# Substitutions in a nanobody against a CheY-like protein

The target was a CheY-like chemotaxis protein from *Novispirillum itersonii*: MTHRVLFVDDEKNVLSALRRTFHSDFLVETAGNAPEALKKFMAGEVFAVTITDMDMPGVTGRQLVQQIRRIAPWTARIILTGKPSIDTATEMLANDEIYRYLLKPSSPEKLREAIQEGIQWHIAKVEELGGINPGIILSSVRDLMPGDEITADVVSTQGNVLVRRGSIADAATIDALRRLEEAGRLITRVPVRRFS

The starting nanobody, numbered sequentially along its chain, was: QVQLVETGGGLVQAGGSLRLSCAASGNIEDFLAGGWYRQAPGKQRELVAAILFFGFTLYADSVQGRFTISRDNAKNAVYLQMNSLTPEDTAVYFCNARAANRGRGGAIEYYWGQGTQVTVSS

Predicted structure:
């Protein structure tokens, strides 16, 4: 099962290493700072999990997760920090700013497990919200309907963009996506805007 | 029902300036974010600028330093100042607002304007 995961860190080498480590597990996206990450959300991209460094210049990881909570409540939010604070962690968890607070360094195994649990949190949150918010639904390929606006790129297991963000789904496109899913070349949920 | 209305579009020469306005017809409670998006013929709608809950602003790389987004809370209006315009800025510009729906457990309500044409001639 392939979900989109966003890593946010101001160190390019860290992002490169994370991408190499997890590219076969998840659809990995990266951002070098909080404004870059927020632009992805504001452009309509949907992430199951965002993992962010706490200490970034300008907009901090805490400010980032506070914004994500408001504009994308379906996204699991994980802080990864080299400078832990019990008081800060307790506050952020109690205020529902984050799903999880992790220490740097974390082994790839521990981080993979945290992301997989975050994906389950995301799935449960989408059910609790009744979908991804008014006009945006996280649909299975089977449940796509003609007229749905696709709000994030639909990517195959091989990395090919099959449908671009902003496309209106038609019957032919839906049938093609279903065939790819049946062949195991597409394993994902599709964020759509559906008028009701 | 809240409606968003864009004004300020039009034809301008390259190097010129325009100021777009987006006004809500009613009150938008629990404002989360406002934004300007644009769509050129045959292209996908793209984010141009956004202003978030804390007043934090975001810009597409192609407009950074030339465009400025702002909000007037008292007037329920969002503005886009566009300077140093080029033909590549030609598009229909749409404003958007996002608000929390308190009655649906934090669901987000989206409001879109109908768009205003901006045409930049060489």
């Amino acid at each position: 099962m392939t979900h989109r995961v966003l890593f946010v860190d101001d160190e390019k080498n860290v992002l490169s290493a994370l991408r190499r480590t997890f590219h076969s597990d998840f659809l990995v996206e990266t951002a070098g700072n909080a404004p870059e990450a927020l632009k992805k959300f504001m452009a309509g991209e949907v992430f199951a999990v965002t993992i962010t460094d706490m200490d970034m210049p300008g907009v901090t990881g805490r400010q980032l997760v506070q914004q994500i909570r408001r504009i994308a409540p379906w996204t699991a939010r994980i802080i990864l920090t080299g400078k832990p604070s019990i008081d800060t962690a307790t506050e952020m968890l109690a205020n529902d700013e984050i799903y999880r607070y992790l220490l740097k360094p974390s082994s790839p195994e521990k981080l993979r497990e945290a992301i997989q649990e975050g994906i389950q949190w995301h799935i449960a949150k989408v059910e609790e919200l009744g979908g991804i918010n008014p006009g945006i639904i996280l649909s299975s390929v089977r449940d796509l309907m003609p007229g749905d606006e696709i709000t994030a790129d639909v990517v195959s297991t091989q990395g090919n963009v099959l449908v671009r963000r902003g496309s209106i789904a038609d019957a032919a496109t839906i049938d093609a996506l279903r065939r790819l899913e049946e062949a195991g070349r597409l394993i994902t949920r599709v964020p759509v805007r559906r008028f009701s | 029902q809240v409606q968003l209305v864009e004004t300020g579009g039009g034809l301008v020469q390259a190097g010129g300036s325009l100021r777009l306005s987006c006004a809500a017809s009613g009150n938008i409670e629990d404002f989360l974010a406002g934004g300007w998006y644009r769509q050129a013929p045959g292209k996908q709608r793209e984010l141009v600028a956004a202003i978030l809950f804390f007043g934090f602003t975001l810009y597409a790389d192609s407009v950074q330093g030339r465009f400025t987004i702002s909000r007037d809370n008292a007037k329920n209006a969002v503005y886009l100042q566009m300077n140093s315009l080029t033909p590549e800025d030609t598009a229909v510009y749409f404003c958007n607002a996002r608000a929390a729906n308190r009655g649906r457990g934090g669901a987000i309500e989206y409001y879109w304007g109908q768009g205003t044409q901006v045409t930049v001639s060489s």

Every structure and outcome here was predicted by computation, and none was measured in an assay.

## 1. Arg98→Glu/Tyr110→Phe

Our template, the best design so far, was initially the starting nanobody. In its CDR3, Arg98 lay against the target's Met42 and hydrogen-bonded to that residue's backbone, while Tyr110 grazed the target's Trp74 and Pro134.

Carrying Arg98→Glu/Tyr110→Phe, the predicted complex appeared far less stable than the template's. No reliable binding arrangement emerged. Glutamate cannot donate a hydrogen bond as arginine does, but the lost tyrosine hydroxyl may also have mattered.

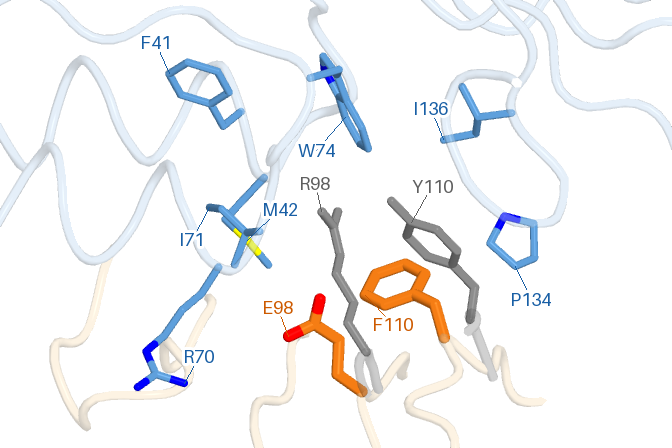
Arg98→Glu/Tyr110→Phe on the template's pose, with old side chains gray, new ones orange and target residues, including Met42, Trp74 and Pro134, blue. Each close-up shows one of several predicted models, with close polar atoms joined by dashes; the description keeps to bonds found in a majority of the models.

## 2. Ala33→Met

In CDR1, little Ala33 also rested on the target's Met42.

With Ala33→Met in place, predicted binding was much weaker than for the template, and the nanobody's position became uncertain. Where a methyl group already reached the target, there was probably no room for a long side chain.

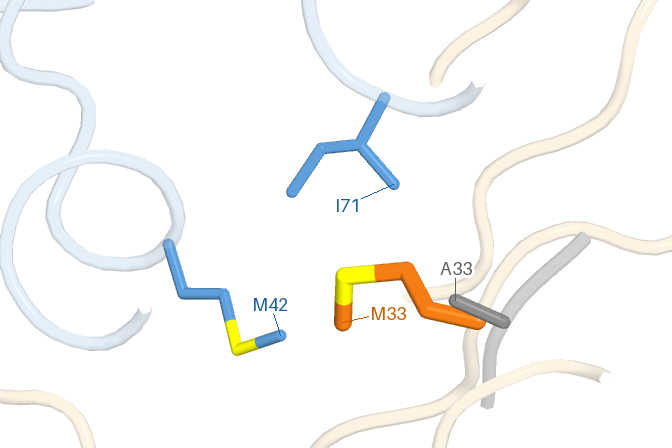
Ala33→Met beside the target's Met42 and Ile71.

## 3. Tyr110→Gly

Next came Tyr110 alone, with its light touch on the target's Trp74 and Pro134.

Introducing Tyr110→Gly sharply lowered predicted affinity and left the pose unresolved. Such faint contacts hardly explained so large a loss. Perhaps the ring supported CDR3, or glycine made the loop too flexible.

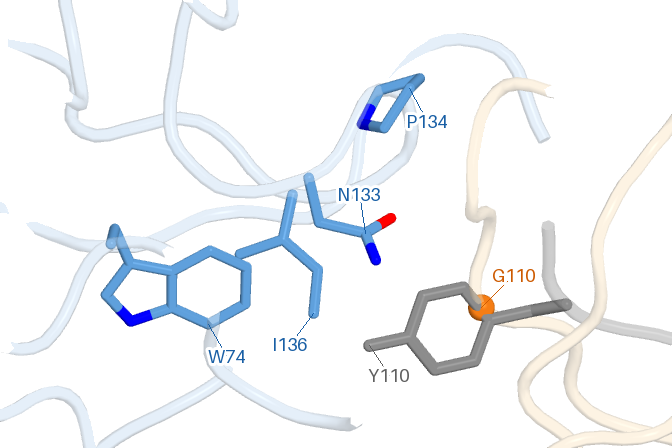
Tyr110→Gly near the target's Trp74, Asn133, Pro134 and Ile136.

## 4. Phe53→Tyr/Arg98→Leu

Phe53, in CDR2, leaned on the target's Arg70, and Arg98 held the target's Met42.

Carrying Phe53→Tyr/Arg98→Leu, the modelled complex looked much less stable, with no dependable pose. Leucine is hydrophobic enough to suit a methionine but offers no side-chain hydrogen bond. That was a plausible cause, although the new tyrosine could not be cleared.

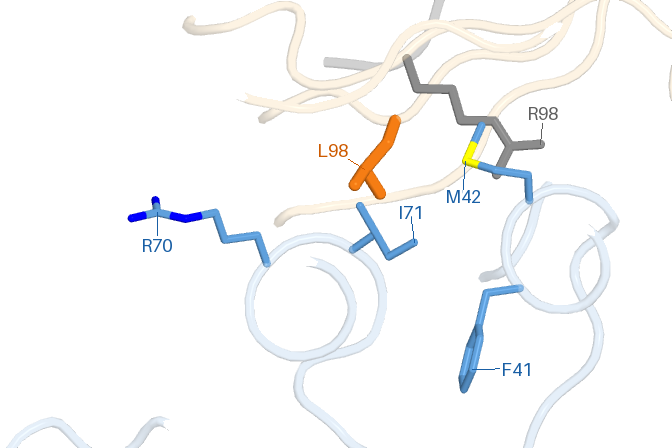
Arg98→Leu among the target's Phe41, Met42, Arg70 and Ile71.

## 5. Leu52→Phe/Leu58→Phe

Now consider the CDR2 leucines. Leu52 nestled against the target's Leu38, Met42 and Gln67, and Leu58 against its Pro35, Leu38 and Lys39.

With both phenylalanines in place, binding was predicted to be far weaker. The nanobody found no clear seat. The side chains were still hydrophobic, so the likelier trouble was fitting rigid, bulkier rings against these target helices.

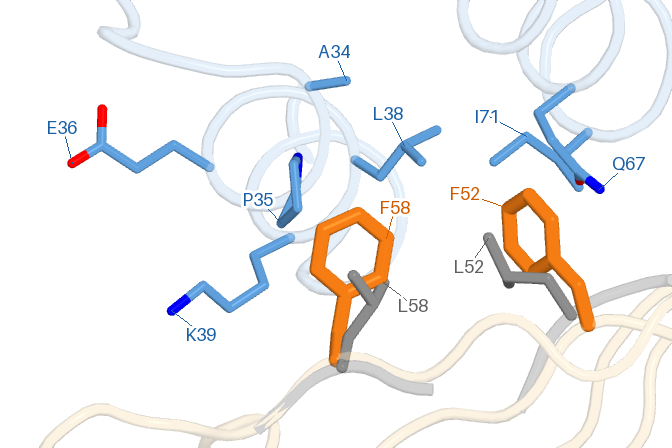
Leu52→Phe/Leu58→Phe on the template's pose, near the target's Pro35, Leu38, Lys39 and Gln67.

## 6. Leu52→Phe/Gly105→Leu

This design again changed Leu52, the partner of the target's Leu38, Met42 and Gln67, along with CDR3's Gly105, which skimmed the target's Leu129.

Introducing the pair lowered predicted affinity, though less severely than design 5. The pose remained doubtful. Both designs shared Phe52, suggesting crowding there without isolating it.

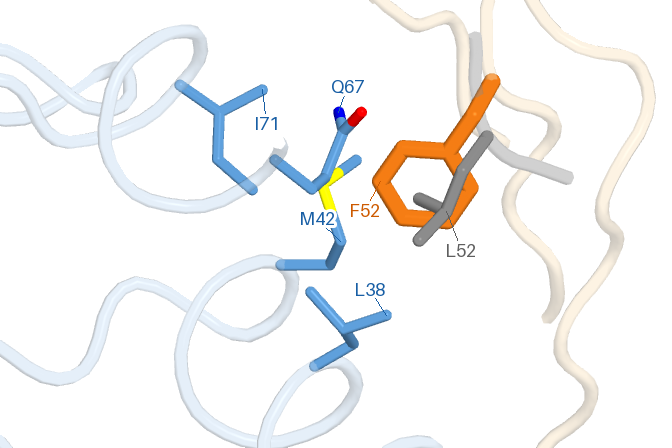
Leu52→Phe beside the target's Leu38, Met42, Gln67 and Ile71.

## 7. Glu109→Asp

Glu109, in CDR3, only brushed the target's Pro134.

Carrying Glu109→Asp, the computed complex appeared about as stable as the template's, and the template stayed. The pose was different, and Asp109 made no lasting target contact. Shortening a peripheral side chain while keeping its charge apparently cost little.

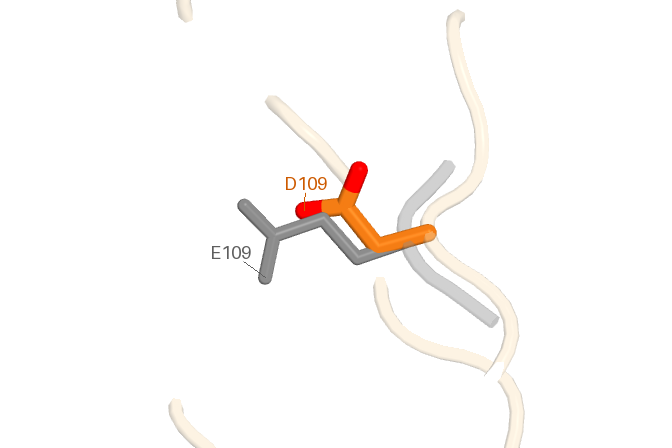
Glu109→Asp, with the template laid onto the new pose and no target residue close enough to draw.

## 8. Leu52→Ala/Gly105→Lys/Gly106→Ala

Here Leu52, set against the target's Leu38, Met42 and Gln67, changed with the CDR3 glycines that grazed the target's Leu129 and Pro73.

With these substitutions in place, predicted binding was much weaker and no trustworthy arrangement appeared. Alanine at 52 may have left a hollow, while replacing the glycines may have restricted the loop's turn.

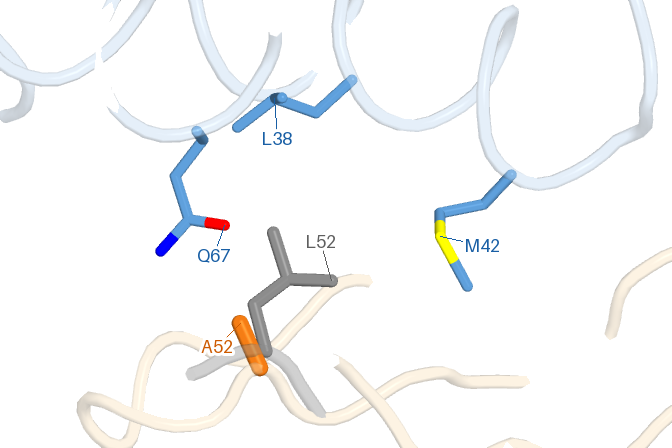
Leu52→Ala on the template's pose, facing the target's Leu38, Met42 and Gln67.

## 9. Arg98→Met

This time Arg98, which both contacted and hydrogen-bonded to the target's Met42, changed alone.

Introducing Arg98→Met greatly lowered predicted affinity, and the pose was again uncertain. Methionine keeps a long, flexible chain but lacks the charged, hydrogen-donating tip. Glutamate and leucine lack it too, so that tip probably mattered in designs 1 and 4 as well.

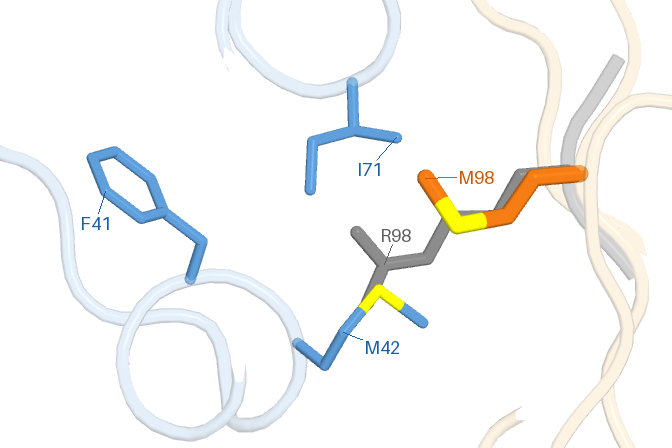
Arg98→Met on the template's pose, near the target's Phe41, Met42 and Ile71.

## 10. Ala50→Lys/Phe53→Trp/Tyr110→Met

The nanobody's Ala50, in CDR2, sat against the target's Met42. Phe53 met the target's Arg70, and Tyr110 lightly touched its Trp74 and Pro134.

Carrying all three substitutions, the predicted complex appeared far less stable and lacked a convincing pose. Forcing a long, charged lysine against methionine looked costly, but a larger ring at 53 or a missing ring at 110 could also have contributed.

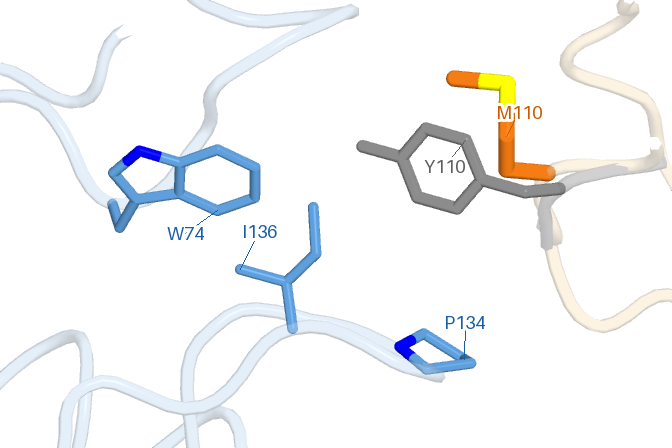
Tyr110→Met on the template's pose, near the target's Trp74, Pro134 and Ile136.

## 11. Gly34→Tyr

Gly34, in CDR1, lay just within reach of the target's Met42.

With Gly34→Tyr in place, modelled binding was weaker, and the nanobody could not be placed reliably. The glycine's slight contact explained little, though a large ring might have displaced neighboring nanobody residues.

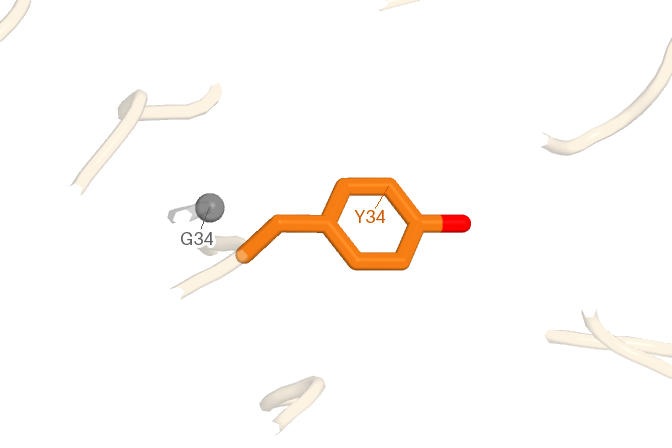
Gly34→Tyr, with no target residue close enough to draw.

## 12. Leu32→Ile/Phe53→Leu/Ile108→Tyr

Leu32 in CDR1 and Phe53 in CDR2 both rested on the target's Arg70. Ile108, in CDR3, lay across the target's Ile71, Pro73 and Trp74.

Introducing these substitutions raised predicted affinity, and this design became the template. Ile32 now reached the target's Ile71 as well as Arg70. Leu53 kept Arg70 and formed a backbone hydrogen bond to the target's Gln67, while Tyr108 kept Pro73 and Trp74 but lost Ile71. The nanobody's Phe56 also traded the target's Pro35 and Leu38 for Gln63. A closer fit around Arg70 might have explained the gain, but no substitution could be credited alone.

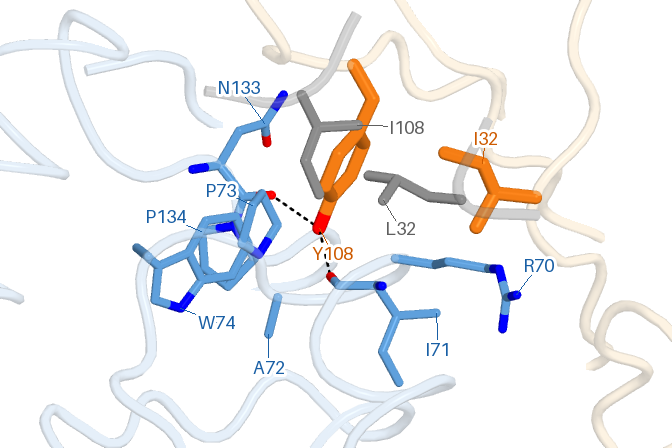
Leu32→Ile/Ile108→Tyr around the target's Arg70, Ile71, Pro73 and Trp74.

## 13. Phe56→Ile/Asn101→Ser

In this template, CDR2's Phe56 touched the target's Val59, Gln63 and Gln67. Asn101, in CDR3, had no consistent partner.

Carrying Phe56→Ile/Asn101→Ser, the computed complex appeared more stable, so both substitutions went forward. The pose shifted, with Ile56 keeping Val59 and Gln67 and Ser101 still making no regular contact. A compact hydrophobic side chain may have suited the valine better, although an indirect effect of serine remained possible.

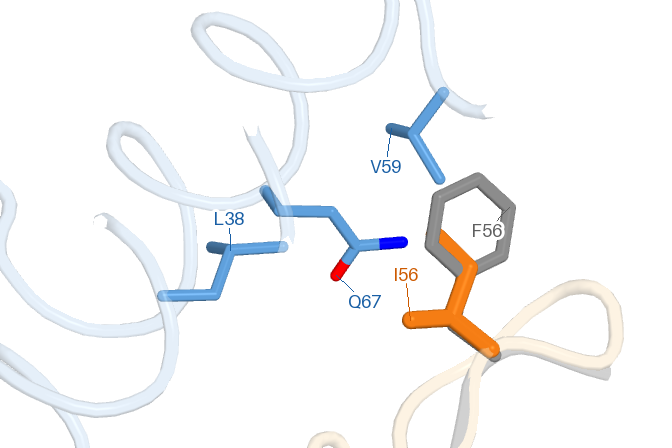
Phe56→Ile near the target's Leu38, Val59 and Gln67, with the earlier binder laid onto the new pose.

## 14. Ile56→Gln/Tyr110→Leu

The nanobody's Ile56 now met the target's Val59 and Gln67, and Tyr110 rested on the target's Pro134.

With Ile56→Gln/Tyr110→Leu in place, predicted binding was far weaker than for the template, with no well-defined pose. A polar amide is a poor partner for valine, and leucine lacks the flat face that tyrosine offers proline. Either could have been responsible.

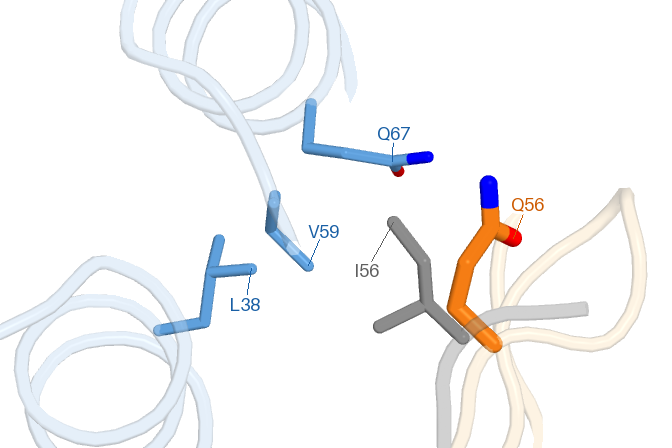
Ile56→Gln on the template's pose, beside the target's Leu38, Val59 and Gln67.

## 15. Ile32→Asp/Leu52→Ser

The template's Ile32 contacted the target's Arg70, and Leu52 its Leu38 and Gln67.

Introducing Ile32→Asp/Leu52→Ser steeply lowered predicted affinity and left the arrangement in doubt. You might expect aspartate to pair with arginine, but any such attraction evidently fell short. Both substitutions removed hydrophobic surface, which this patch probably needed.

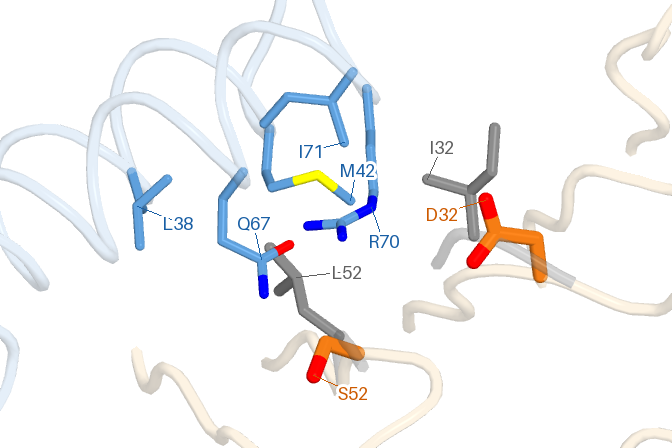
Ile32→Asp/Leu52→Ser on the template's pose, near the target's Leu38, Gln67, Arg70 and Ile71.

## 16. Ile56→Tyr/Arg102→Asp

We returned to Ile56, against the target's Val59 and Gln67, together with CDR3's Arg102, which had no regular target contact.

Carrying Ile56→Tyr/Arg102→Asp, the modelled complex looked much less stable, and its pose was unreliable. Phenylalanine had been accommodated at 56, so ring size alone seemed an incomplete explanation. The added hydroxyl or the charge reversal at 102 may have mattered.

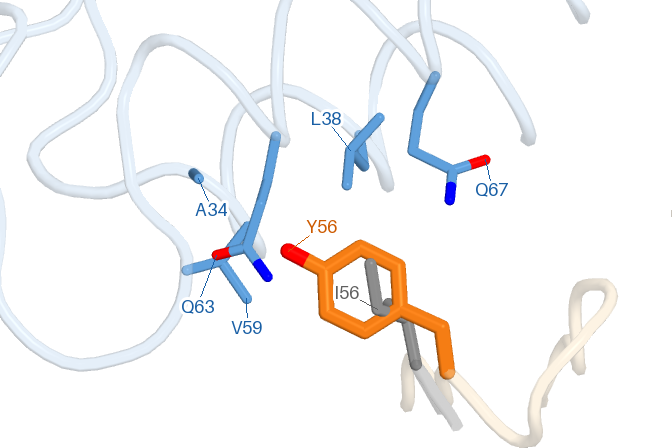
Ile56→Tyr on the template's pose, near the target's Leu38, Val59, Gln63 and Gln67.

## 17. Tyr59→Phe/Ser101→Gly

The nanobody's Tyr59, in CDR2, hydrogen-bonded through its backbone to the target's Lys39. Ser101 had no steady partner.

With Tyr59→Phe/Ser101→Gly in place, predicted binding was about the same, and the template was retained. Despite a shift in pose, Phe59 preserved the bond, which needs no side-chain hydroxyl. Gly101 likewise made no lasting contact.

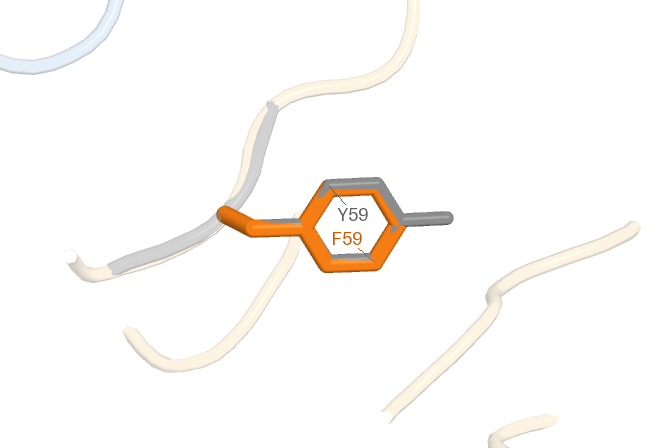
Tyr59→Phe, with the template laid onto the new pose and no target residue close enough to draw.

## 18. Tyr108→Ile

In the template's CDR3, Tyr108 by now touched only the target's Pro73.

Introducing Tyr108→Ile greatly raised predicted affinity, making this the new template. The restored isoleucine spanned the target's Ile71, Pro73 and Trp74, and the nanobody's Tyr110 gained contact with the target's Asn133. A branched aliphatic side chain apparently fitted this hydrophobic patch better than a ring. Design 12 may therefore have improved despite its tyrosine.

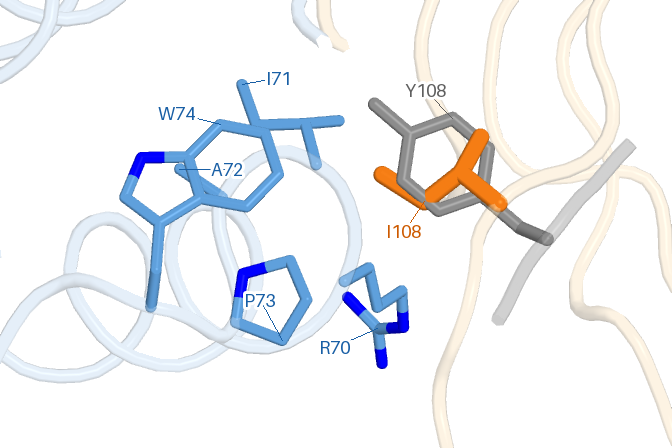
Tyr108→Ile near the target's Ile71, Pro73 and Trp74, with the earlier binder laid onto the new pose.

## What the target wanted

Design 18 was the best overall, with a confidently modelled interface and far stronger predicted binding than the start. It carried Leu32→Ile/Phe53→Leu/Phe56→Ile/Asn101→Ser.

Its sequence was: QVQLVETGGGLVQAGGSLRLSCAASGNIEDFIAGGWYRQAPGKQRELVAAILLFGITLYADSVQGRFTISRDNAKNAVYLQMNSLTPEDTAVYFCNARAASRGRGGAIEYYWGQGTQVTVSS

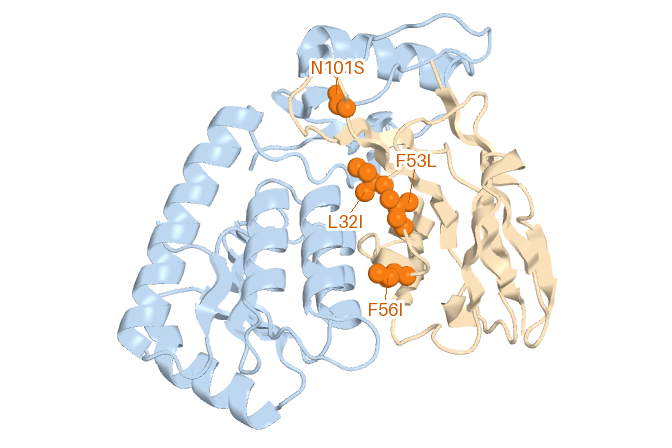
The final complex, with the target pale blue, the binder pale orange and side chains that differ from the start as orange spheres.

The predictions favored a close fit around the target's Met42: small nanobody residues at 33, 34 and probably 50, and arginine at 98, which joined Tyr37 in hydrogen-bonding to the methionine's backbone. Nearby, the nanobody's Leu52 and Leu58 covered the target's Leu38, and its Asp61, never varied, formed a salt bridge with the target's Lys39.

Elsewhere they favored medium-sized aliphatic side chains: Ile32 and Leu53 at the target's Arg70, Ile56 at its Val59 and, most clearly, Ile108 across its Ile71, Pro73 and Trp74. Tyr110 was worth keeping, and finally lay along the target's Asn133 to Gly135, beside untested framework contacts from Arg45 and Trp112 to the target's Ile136.

Conservative changes at nanobody positions 59, 101 and 109 seemed tolerated. The predictions argued against adding bulk around the target's Met42, giving up Arg98 or stripping the side chain from 110 and, less certainly because those substitutions came in groups, against resizing Leu52 or putting polar residues at 32, 52 and 56.